# Redesigning a minibinder against a Desulfovibrionaceae anti-sigma factor antagonist

The surface covered by the binder was a mostly helical patch on an anti-sigma factor antagonist from Desulfovibrionaceae, with aliphatic side chains bordered by polar and charged ones. A 79-residue minibinder lay against it using two helices. All structures and binding outcomes here were predicted by computer, and none were measured.

Target sequence: MELSAQLSGTCLVATVGVSEVDHTVSDDFRDALLSRYERAGAVDLLLDLTQVAFMDSKAIGAMVSVRKAVAAKDGRMGLCGLHPHVAKIVRVVTLGAIFDVFADADQGLAQYR

Starting binder: DEEEEETDDDDMRDILRVIRSIDKIILILALRRRRNAGEDEEEARALREDARFLYNLAASFFKEYFDGDFDEFFELLRR

Modelled complex:
Amino acid sequence: MELSAQLSGTCLVATVGVSEVDHTVSDDFRDALLSRYERAGAVDLLLDLTQVAFMDSKAIGAMVSVRKAVAAKDGRMGLCGLHPHVAKIVRVVTLGAIFDVFADADQGLAQYR
Amino acid sequence: DEEEEETDDDDMRDILRVIRSIDKIILILALRRRRNAGEDEEEARALREDARFLYNLAASFFKEYFDGDFDEFFELLRR
């Protein structure tokens, strides 16, 4: 799974390098995110979904799995750059209750500073 | 004799809140299908697909935080 990550202070910014995250890659997506987060020693996590046009239910479940690990460290997890498909899911099922939502990573970094 | 962390309880409560919200939406979609029955098959199919997506989403959230059978849990929500 193409995933790049950069630590800014104690916040990891993880950029997903694929256009679709579905059930065929959701386990790799989860494992790659967790590995980067743990190895970085981060507290907060910003997931940059600017390139991601589609996610299925398993992919969103994988985000919740990562959120569980971040919450265990008293960290905050935010989603950035949502395309219309993902944004609709976030709005309809009220994922804003468990994820922060930002227009882009710069906005998220400013908030998590 | 294990102690539960307060943060784990808050997380489980938040996830249960989201699952309950998803269940309400599934019910709303079912009521819309009944009100539109027989007239707009394309809308009815879209509503069923949305409901299936939401069910699978709730199952995925449940699996992350709870041990047990999601189908049994989900049926309990409908009492």

Every replacement was made in the binder, and each design was built on and compared with the reference, meaning the best design up to that point.

## p.Asp14Asn and p.Phe61Tyr

Asp14, on the binder's first helix, formed a salt bridge with target Arg67. Phe61, on the second, packed against target Ile60, Gly61, Val64 and Leu95.

So here's the deal with this design: it was predicted to bind far worse, with no reliable pose. Removing a charge partner and pushing a hydroxyl into a greasy patch could each have hurt.

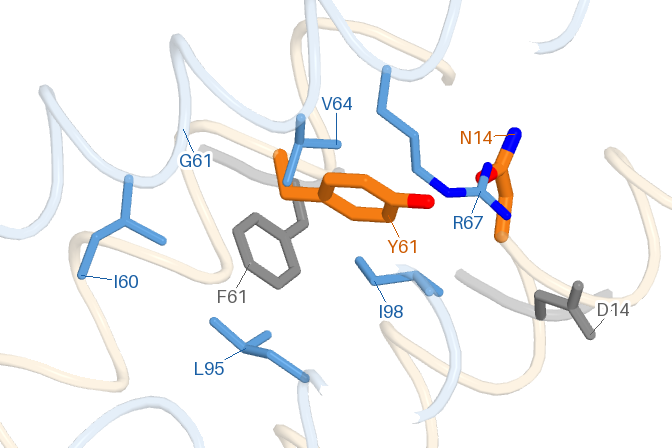
The p.Phe61Tyr and p.Asp14Asn design laid onto the earlier pose, with old side chains gray, new ones orange and target residues, including Ile60, Val64, Arg67 and Leu95, blue. Throughout, dashed lines are the polar contacts of just the one model drawn; the text follows the consensus of the predictions, so the two can differ.

## p.Asn56Ser and p.Ser60Glu

On the second helix, Asn56 grazed target Ser57, while Ser60 made only marginal contact with target Ser57, Lys58 and Gly61.

The way I saw it, the pair was a predicted gain for binding, and it became the reference. Ser56 stayed peripheral, but Glu60 packed against target Lys58 and formed a salt bridge with it. Binder Ser21 also gained a hydrogen bond to target Thr94. The new charge pair was the likeliest benefit, apparently outweighing binder Lys63 now sitting near target Lys58.

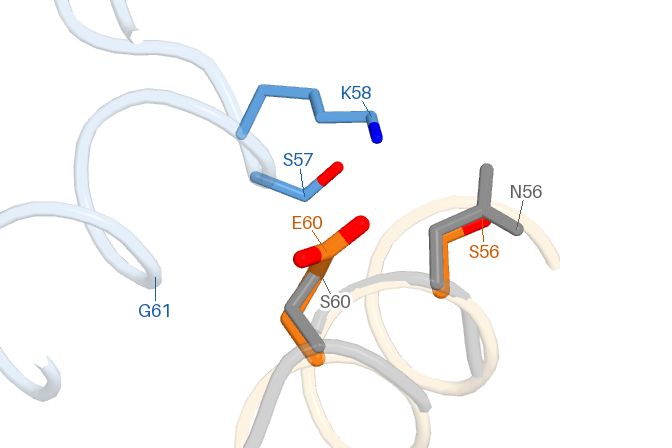
p.Ser60Glu and p.Asn56Ser beside target Ser57, Lys58 and Gly61.

## p.Phe53Tyr

Phe53, on the second helix, rested against target Asp56, Ser57 and Ile89.

This design was expected to show far weaker binding than the reference, and no trustworthy pose emerged. Tyrosine adds only a hydroxyl, so the ring's tip probably lacked room or a hydrogen-bonding partner.

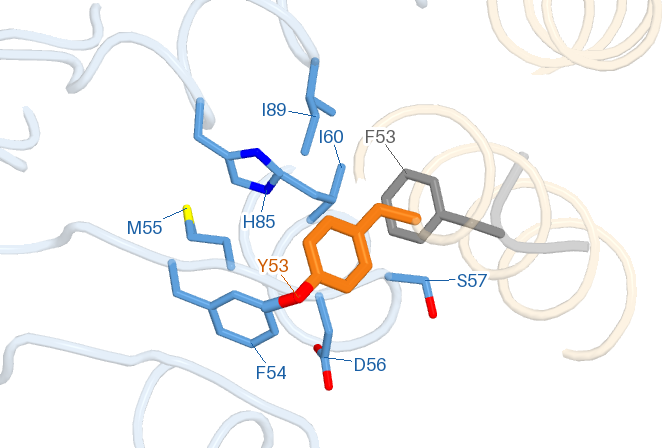
p.Phe53Tyr with target residues including Asp56, Ser57, His85 and Ile89.

## p.Ser21Trp

Ser21, on the first helix, hydrogen-bonded to Thr94 in a target loop.

According to the structural model, the replacement sharply decreased binding and left the placement uncertain. A large indole likely could not fit where a small hydroxyl had approached the loop.

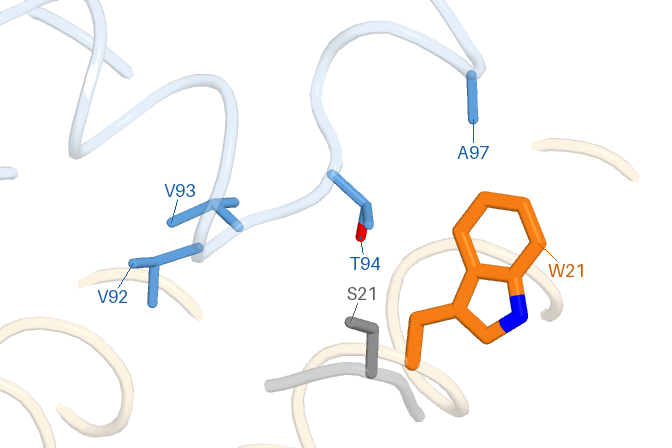
p.Ser21Trp near target Val92, Val93, Thr94 and Ala97.

## p.Asp14Ser, p.Glu60Ala and p.Glu64Lys

By now Asp14 only brushed target Arg67, Ala97 and Ile98. Glu60 paired with target Lys58. Glu64, on the second helix, packed against target Val64 and Ser65, with a hydrogen bond to Ser65 and a backbone one to Lys68.

These replacements left the binder's predicted hold far looser, without a dependable pose. Removing three acids and adding a lysine plausibly clashed with this basic rim, though no one replacement could be blamed.

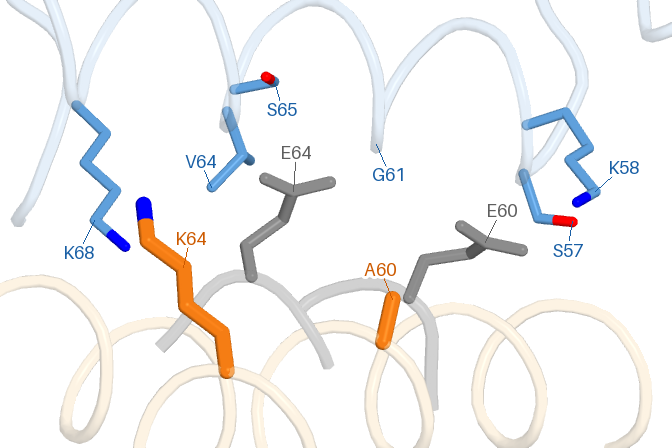
p.Glu64Lys and p.Glu60Ala laid onto the earlier pose, near target Lys58, Ser65 and Lys68.

## p.Phe61Leu

In the reference, Phe61 lay against target Ile60, Val64 and Leu95.

This design was about the same as the reference in predicted binding and was not kept. Leu61 retained only target Val64, and the bond from binder Ser21 to target Thr94 disappeared. A nonpolar side chain seemed sufficient here, even without a ring.

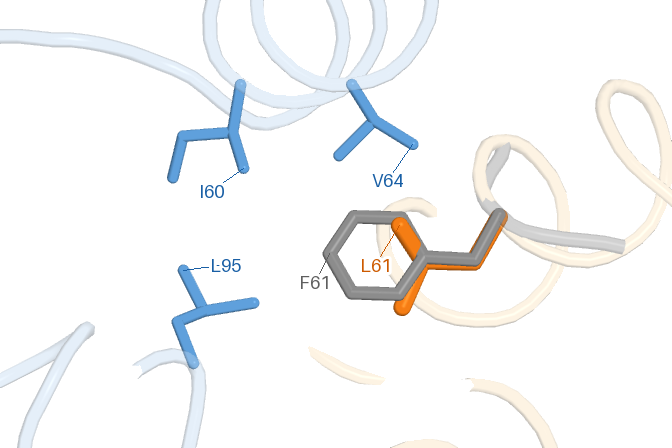
p.Phe61Leu against target Ile60, Val64 and Leu95.

## p.Ile25Thr and p.Leu57Met

Ile25, on the first helix, covered target Val92 and Val93. Leu57, on the second, touched target Ser57, Ile60 and Val93.

Here the deal was worse predicted binding. Thr25 kept only target Val92, while Met57 contacted target Ile60, Ile89 and Val93. Either the smaller, more polar threonine or the more flexible methionine might have weakened the nonpolar packing.

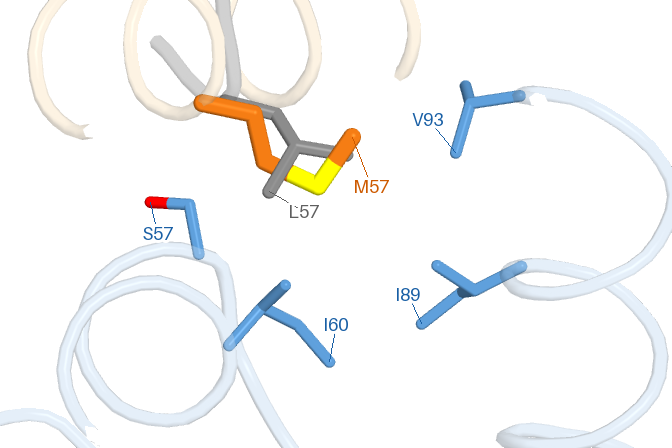
p.Leu57Met among target Ser57, Ile60, Ile89 and Val93.

## p.Glu64Ile

Glu64 sat against target Val64 and Ser65, hydrogen-bonding to Ser65 and, through a backbone bond, to Lys68.

As I read it, this was a large predicted gain, and it became the reference. Ile64 gave up the Ser65 hydrogen bond but packed against target Gly61, Val64, Ser65 and Lys68, keeping the backbone bond. Binder Val18 reached target Leu95, and binder Ser56 hydrogen-bonded to target Ser57, while binder Leu57 and Phe61 shed some contacts.

Glycine leaves a shallow hollow on a helix, and a compact hydrophobic side chain probably filled this one without the cost of stripping water from a carboxylate.

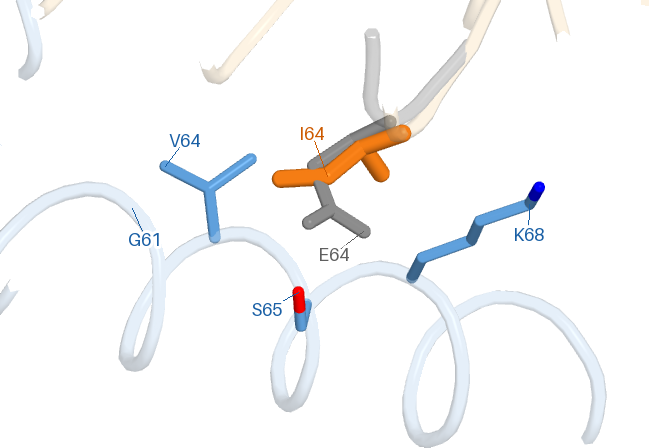
p.Glu64Ile against target Gly61, Val64, Ser65 and Lys68.

## p.Arg17Trp and p.Leu54Tyr

Arg17, on the first helix, skimmed target Ala97, and Leu54, on the second, skimmed target Val93.

The design was expected to bind more weakly than the reference. Trp17 packed against target Val64, Leu95, Ala97 and Ile98 and hydrogen-bonded to Val93 and Thr94, while Tyr54 met target Val92. But the binder shifted: its Asp14 took over target Arg67 from Asp11, and its Ile15 and Val18 lost target Ile98 and Leu95, respectively. The added bulk seemingly displaced a better arrangement.

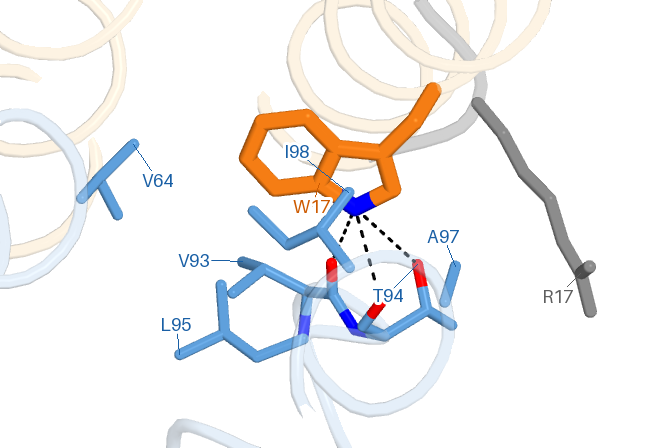
p.Arg17Trp with target Val64, Val93, Thr94, Leu95, Ala97 and Ile98.

## p.Leu57Met

Leu57 now packed against target Ile60 and Val93.

In the model, this replacement alone decreased binding. Met57 added target Ser57 and Ile89, and binder Asp14 and Phe61 gained contacts too. However, binder Ile15 and Val18 both lost target Ile98, and Val18 lost target Leu95. Methionine had now appeared in two weaker designs, suggesting that leucine's branched shape seated the binder better.

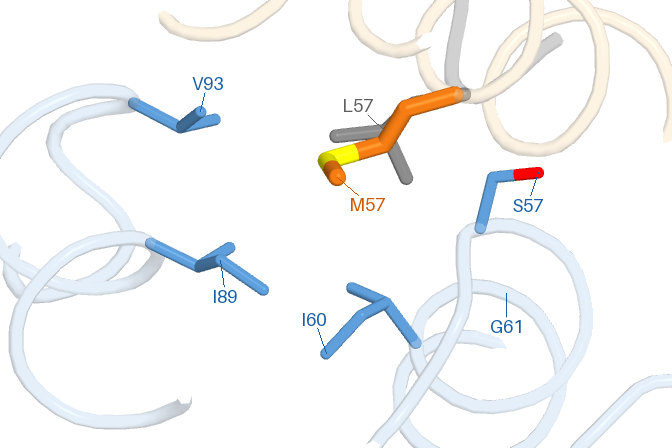
p.Leu57Met beside target Ser57, Ile60, Gly61, Ile89 and Val93.

## p.Glu2Leu, p.Arg17Ala and p.Glu60Arg

Glu2, in the binder's N-terminal loop, had no lasting target contact, and Arg17 only grazed target Ala97. Glu60 packed against target Gly61 and formed its salt bridge with Lys58.

The trio left the computed hold much looser, with no credible pose. My main suspect was Arg60, which would face target Lys58 with a like charge, although it was not tested alone.

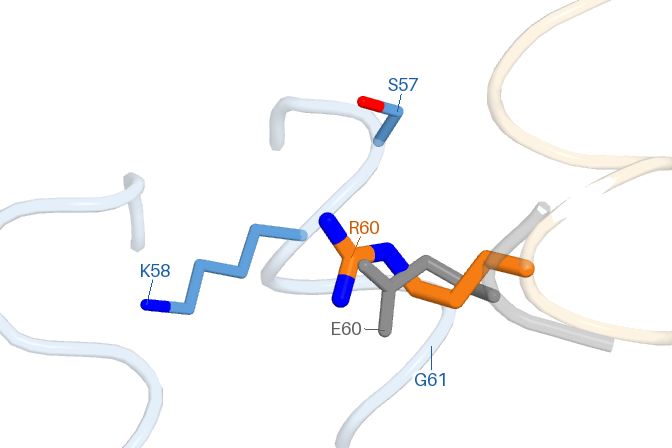
p.Glu60Arg near target Ser57, Lys58 and Gly61.

## p.Ile15Phe

Ile15, on the first helix, packed against target Ile98.

This design was a far weaker predicted binder than the reference. Phe15 hardly reached target Ile98, binder Phe61 traded that residue for target Ile60 and Leu95, and binder Val18 lost target Leu95. The flat ring probably fitted poorly and disturbed its neighbours.

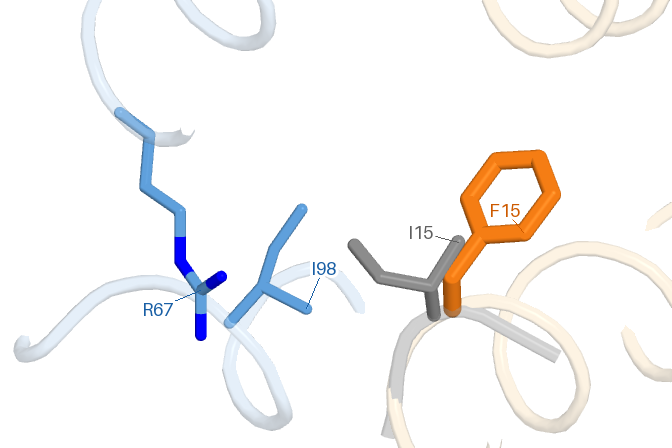
p.Ile15Phe beside target Arg67 and Ile98.

## p.Glu2Ala

Glu2 made no persistent contact with the target.

The story here was roughly unchanged predicted binding, so the reference stayed. Ala2 made no steady contact either, as would be expected of a loop position outside the interface.

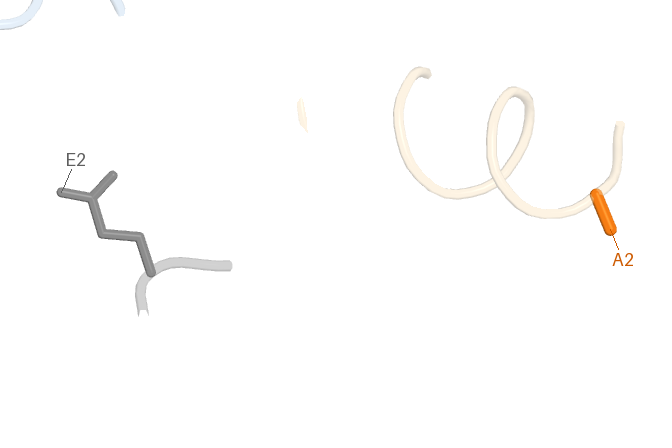
p.Glu2Ala with the old binder laid onto the new pose and no target residue close enough to draw.

## p.Val18Lys and p.Ile64Phe

Val18, on the first helix, lay against target Leu95 and Ile98. Ile64 covered target Gly61, Val64, Ser65 and Lys68.

To my eye, the pair was a heavy predicted loss, yielding no convincing pose. A charge against hydrophobic residues and a ring in a shallow site were both plausible causes.

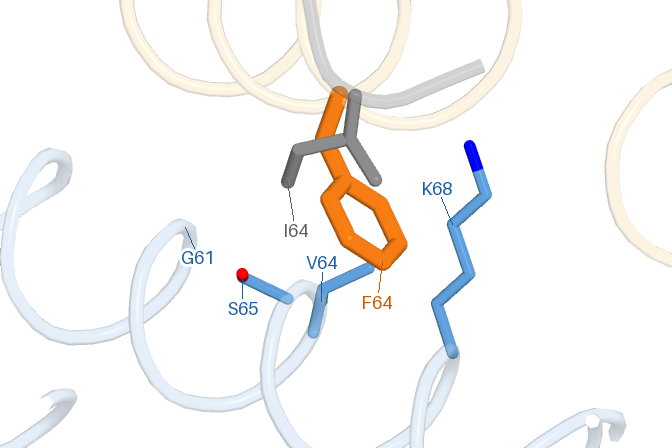
p.Ile64Phe near target Gly61, Val64, Ser65 and Lys68.

## p.Glu2Gln and p.Glu60Asp

Glu2 stayed clear of the interface, while Glu60 touched target Gly61 and paired with Lys58.

This design was predicted to show weaker binding than the reference. Gln2 still had no steady partner. Asp60 kept the salt bridge but lost target Gly61, and binder Val18 lost target Leu95. Glutamate's extra methylene likely allowed both charge pairing and packing.

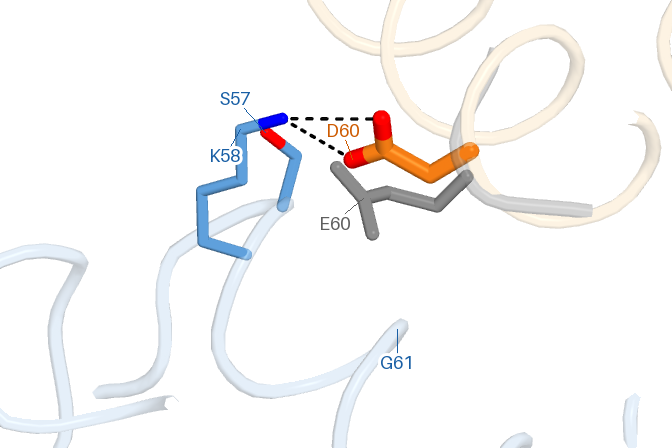
p.Glu60Asp with target Ser57, Lys58 and Gly61.

## p.Ile64Tyr

Ile64 occupied the stretch of target helix from Gly61 to Lys68.

According to the model, tyrosine greatly decreased binding, and no pose could be trusted. Together with the earlier Phe64 design, this suggested that the site was too tight for an aromatic ring.

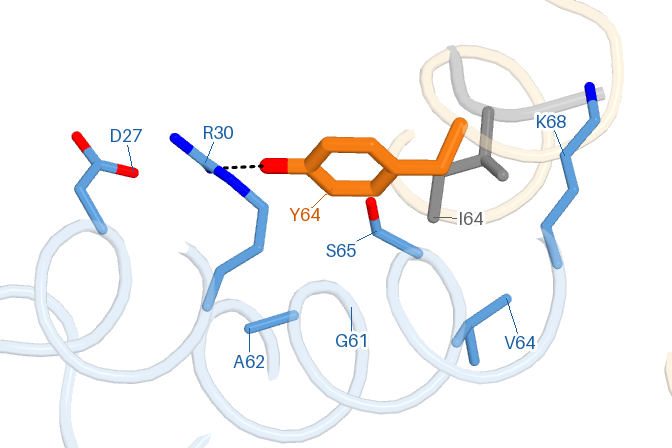
p.Ile64Tyr with target residues including Asp27, Arg30, Gly61, Val64, Ser65 and Lys68.

## p.Ile15Val, p.Leu57Gln and p.Tyr65Glu

Ile15 touched target Ile98, and Leu57 touched target Ile60 and Val93. Tyr65, on the second helix, lay against target Val64 and Lys68.

Together these left the modelled grip far looser and the placement unresolved. Each shrank a packing side chain or made it more polar, so the damage may have been shared.

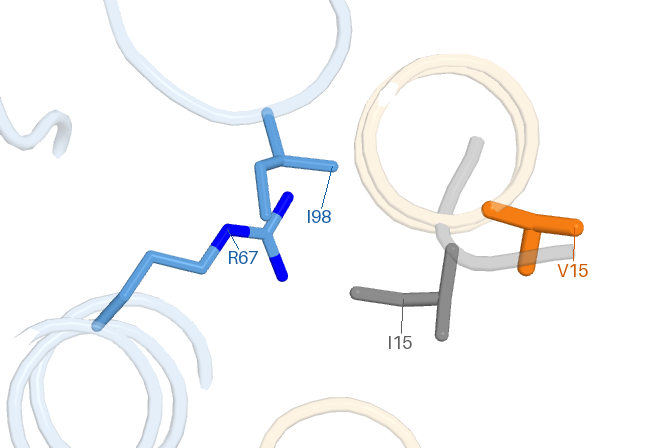
p.Ile15Val laid onto the earlier pose, near target Arg67 and Ile98.

## p.Asp14Lys, p.Arg17Thr and p.Ile25Arg

Along the first helix, Asp14 brushed target Ala97 and Ile98, Arg17 brushed target Ala97, and Ile25 packed against target Val92 and Val93.

This design was a stronger predicted binder and became the reference. Thr17 packed against target Ala97, Lys14 only grazed target Arg67, Ala97 and Ile98, and Arg25 kept target Val92 but not Val93. The compact threonine may have helped, but the contacts did not really explain the gain, and no replacement was tested alone.

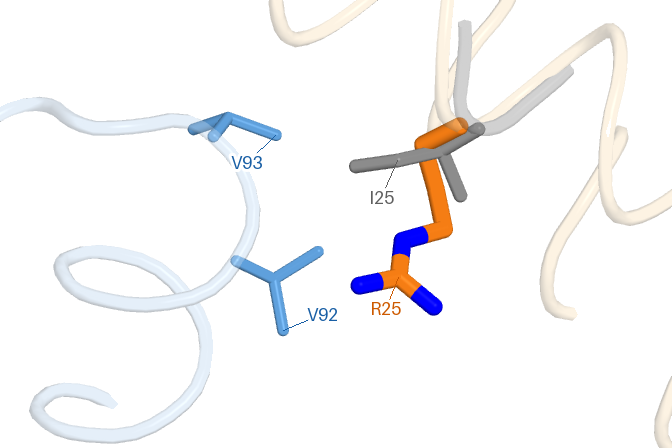
p.Ile25Arg beside target Val92 and Val93.

## p.Thr7Val and p.Ser56Gly

Thr7, early in the first helix, had no steady target contact. Ser56 hydrogen-bonded to target Ser57.

The upshot was about the same predicted binding, so neither replacement was kept. Val7 just reached target Lys68, and Gly56 only grazed target Ser57, suggesting that the lost hydrogen bond had mattered little.

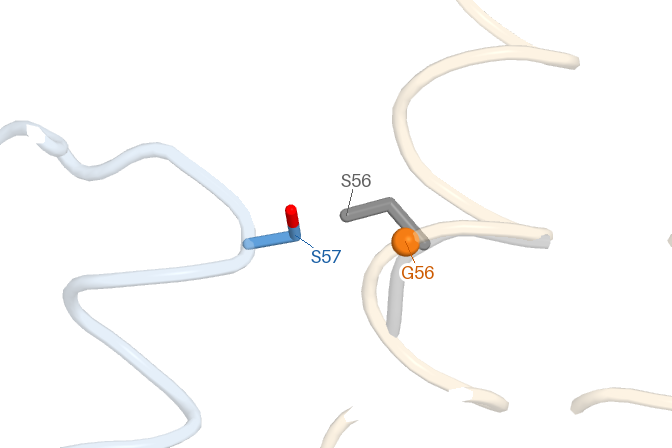
p.Ser56Gly next to target Ser57.

## The final design

The best design carried p.Asp14Lys, p.Arg17Thr, p.Ile25Arg, p.Asn56Ser, p.Ser60Glu and p.Glu64Ile. It was predicted to bind far better than the starting binder, with a confidently modelled interface.

Final binder: DEEEEETDDDDMRKILTVIRSIDKRILILALRRRRNAGEDEEEARALREDARFLYSLAAEFFKIYFDGDFDEFFELLRR

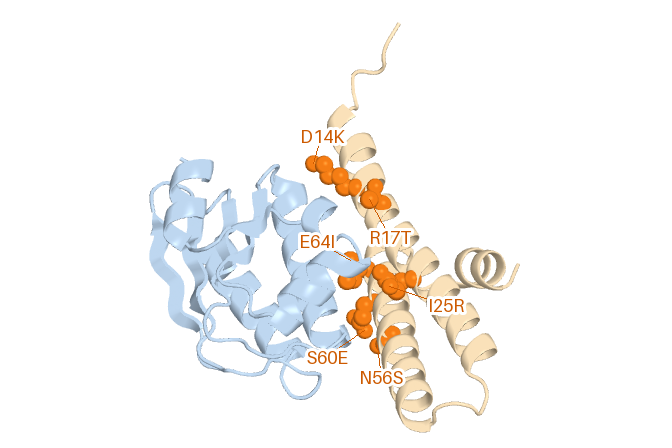
The whole final complex, with the target pale blue, the binder pale orange and side chains that differ from the start as orange spheres.

## What this target wants from a binder

The predictions favored a closely fitted hydrophobic core. Binder Ile15 and Val18 covered target Ile98 and Leu95, binder Ile22 and Leu57 met target Val93, and binder Phe53 lay against target Ile89. Binder position 61 accepted phenylalanine or leucine against target Val64, with binder Tyr65 alongside. The clearest single gain came from a compact, branched hydrophobe at binder position 64, over target Gly61 to Lys68.

Around that core, the favored design placed binder Glu60 against target Lys58, binder Asp11 against target Arg67, and a small hydroxyl at binder position 21 beside target Thr94. Binder positions 14, 17, 25 and 56 allowed some variation, and position 2 lay outside the interface.

The predictions argued against phenylalanine at binder position 15, tryptophan at 21, tyrosine at 53, methionine at 57 and aromatic rings at 64. Less directly, they disfavored removing, shortening or reversing the acid at 60, and putting polar groups into the core. Added contacts were a poor guide when they came at the expense of the first helix's packing against target Leu95 and Ile98.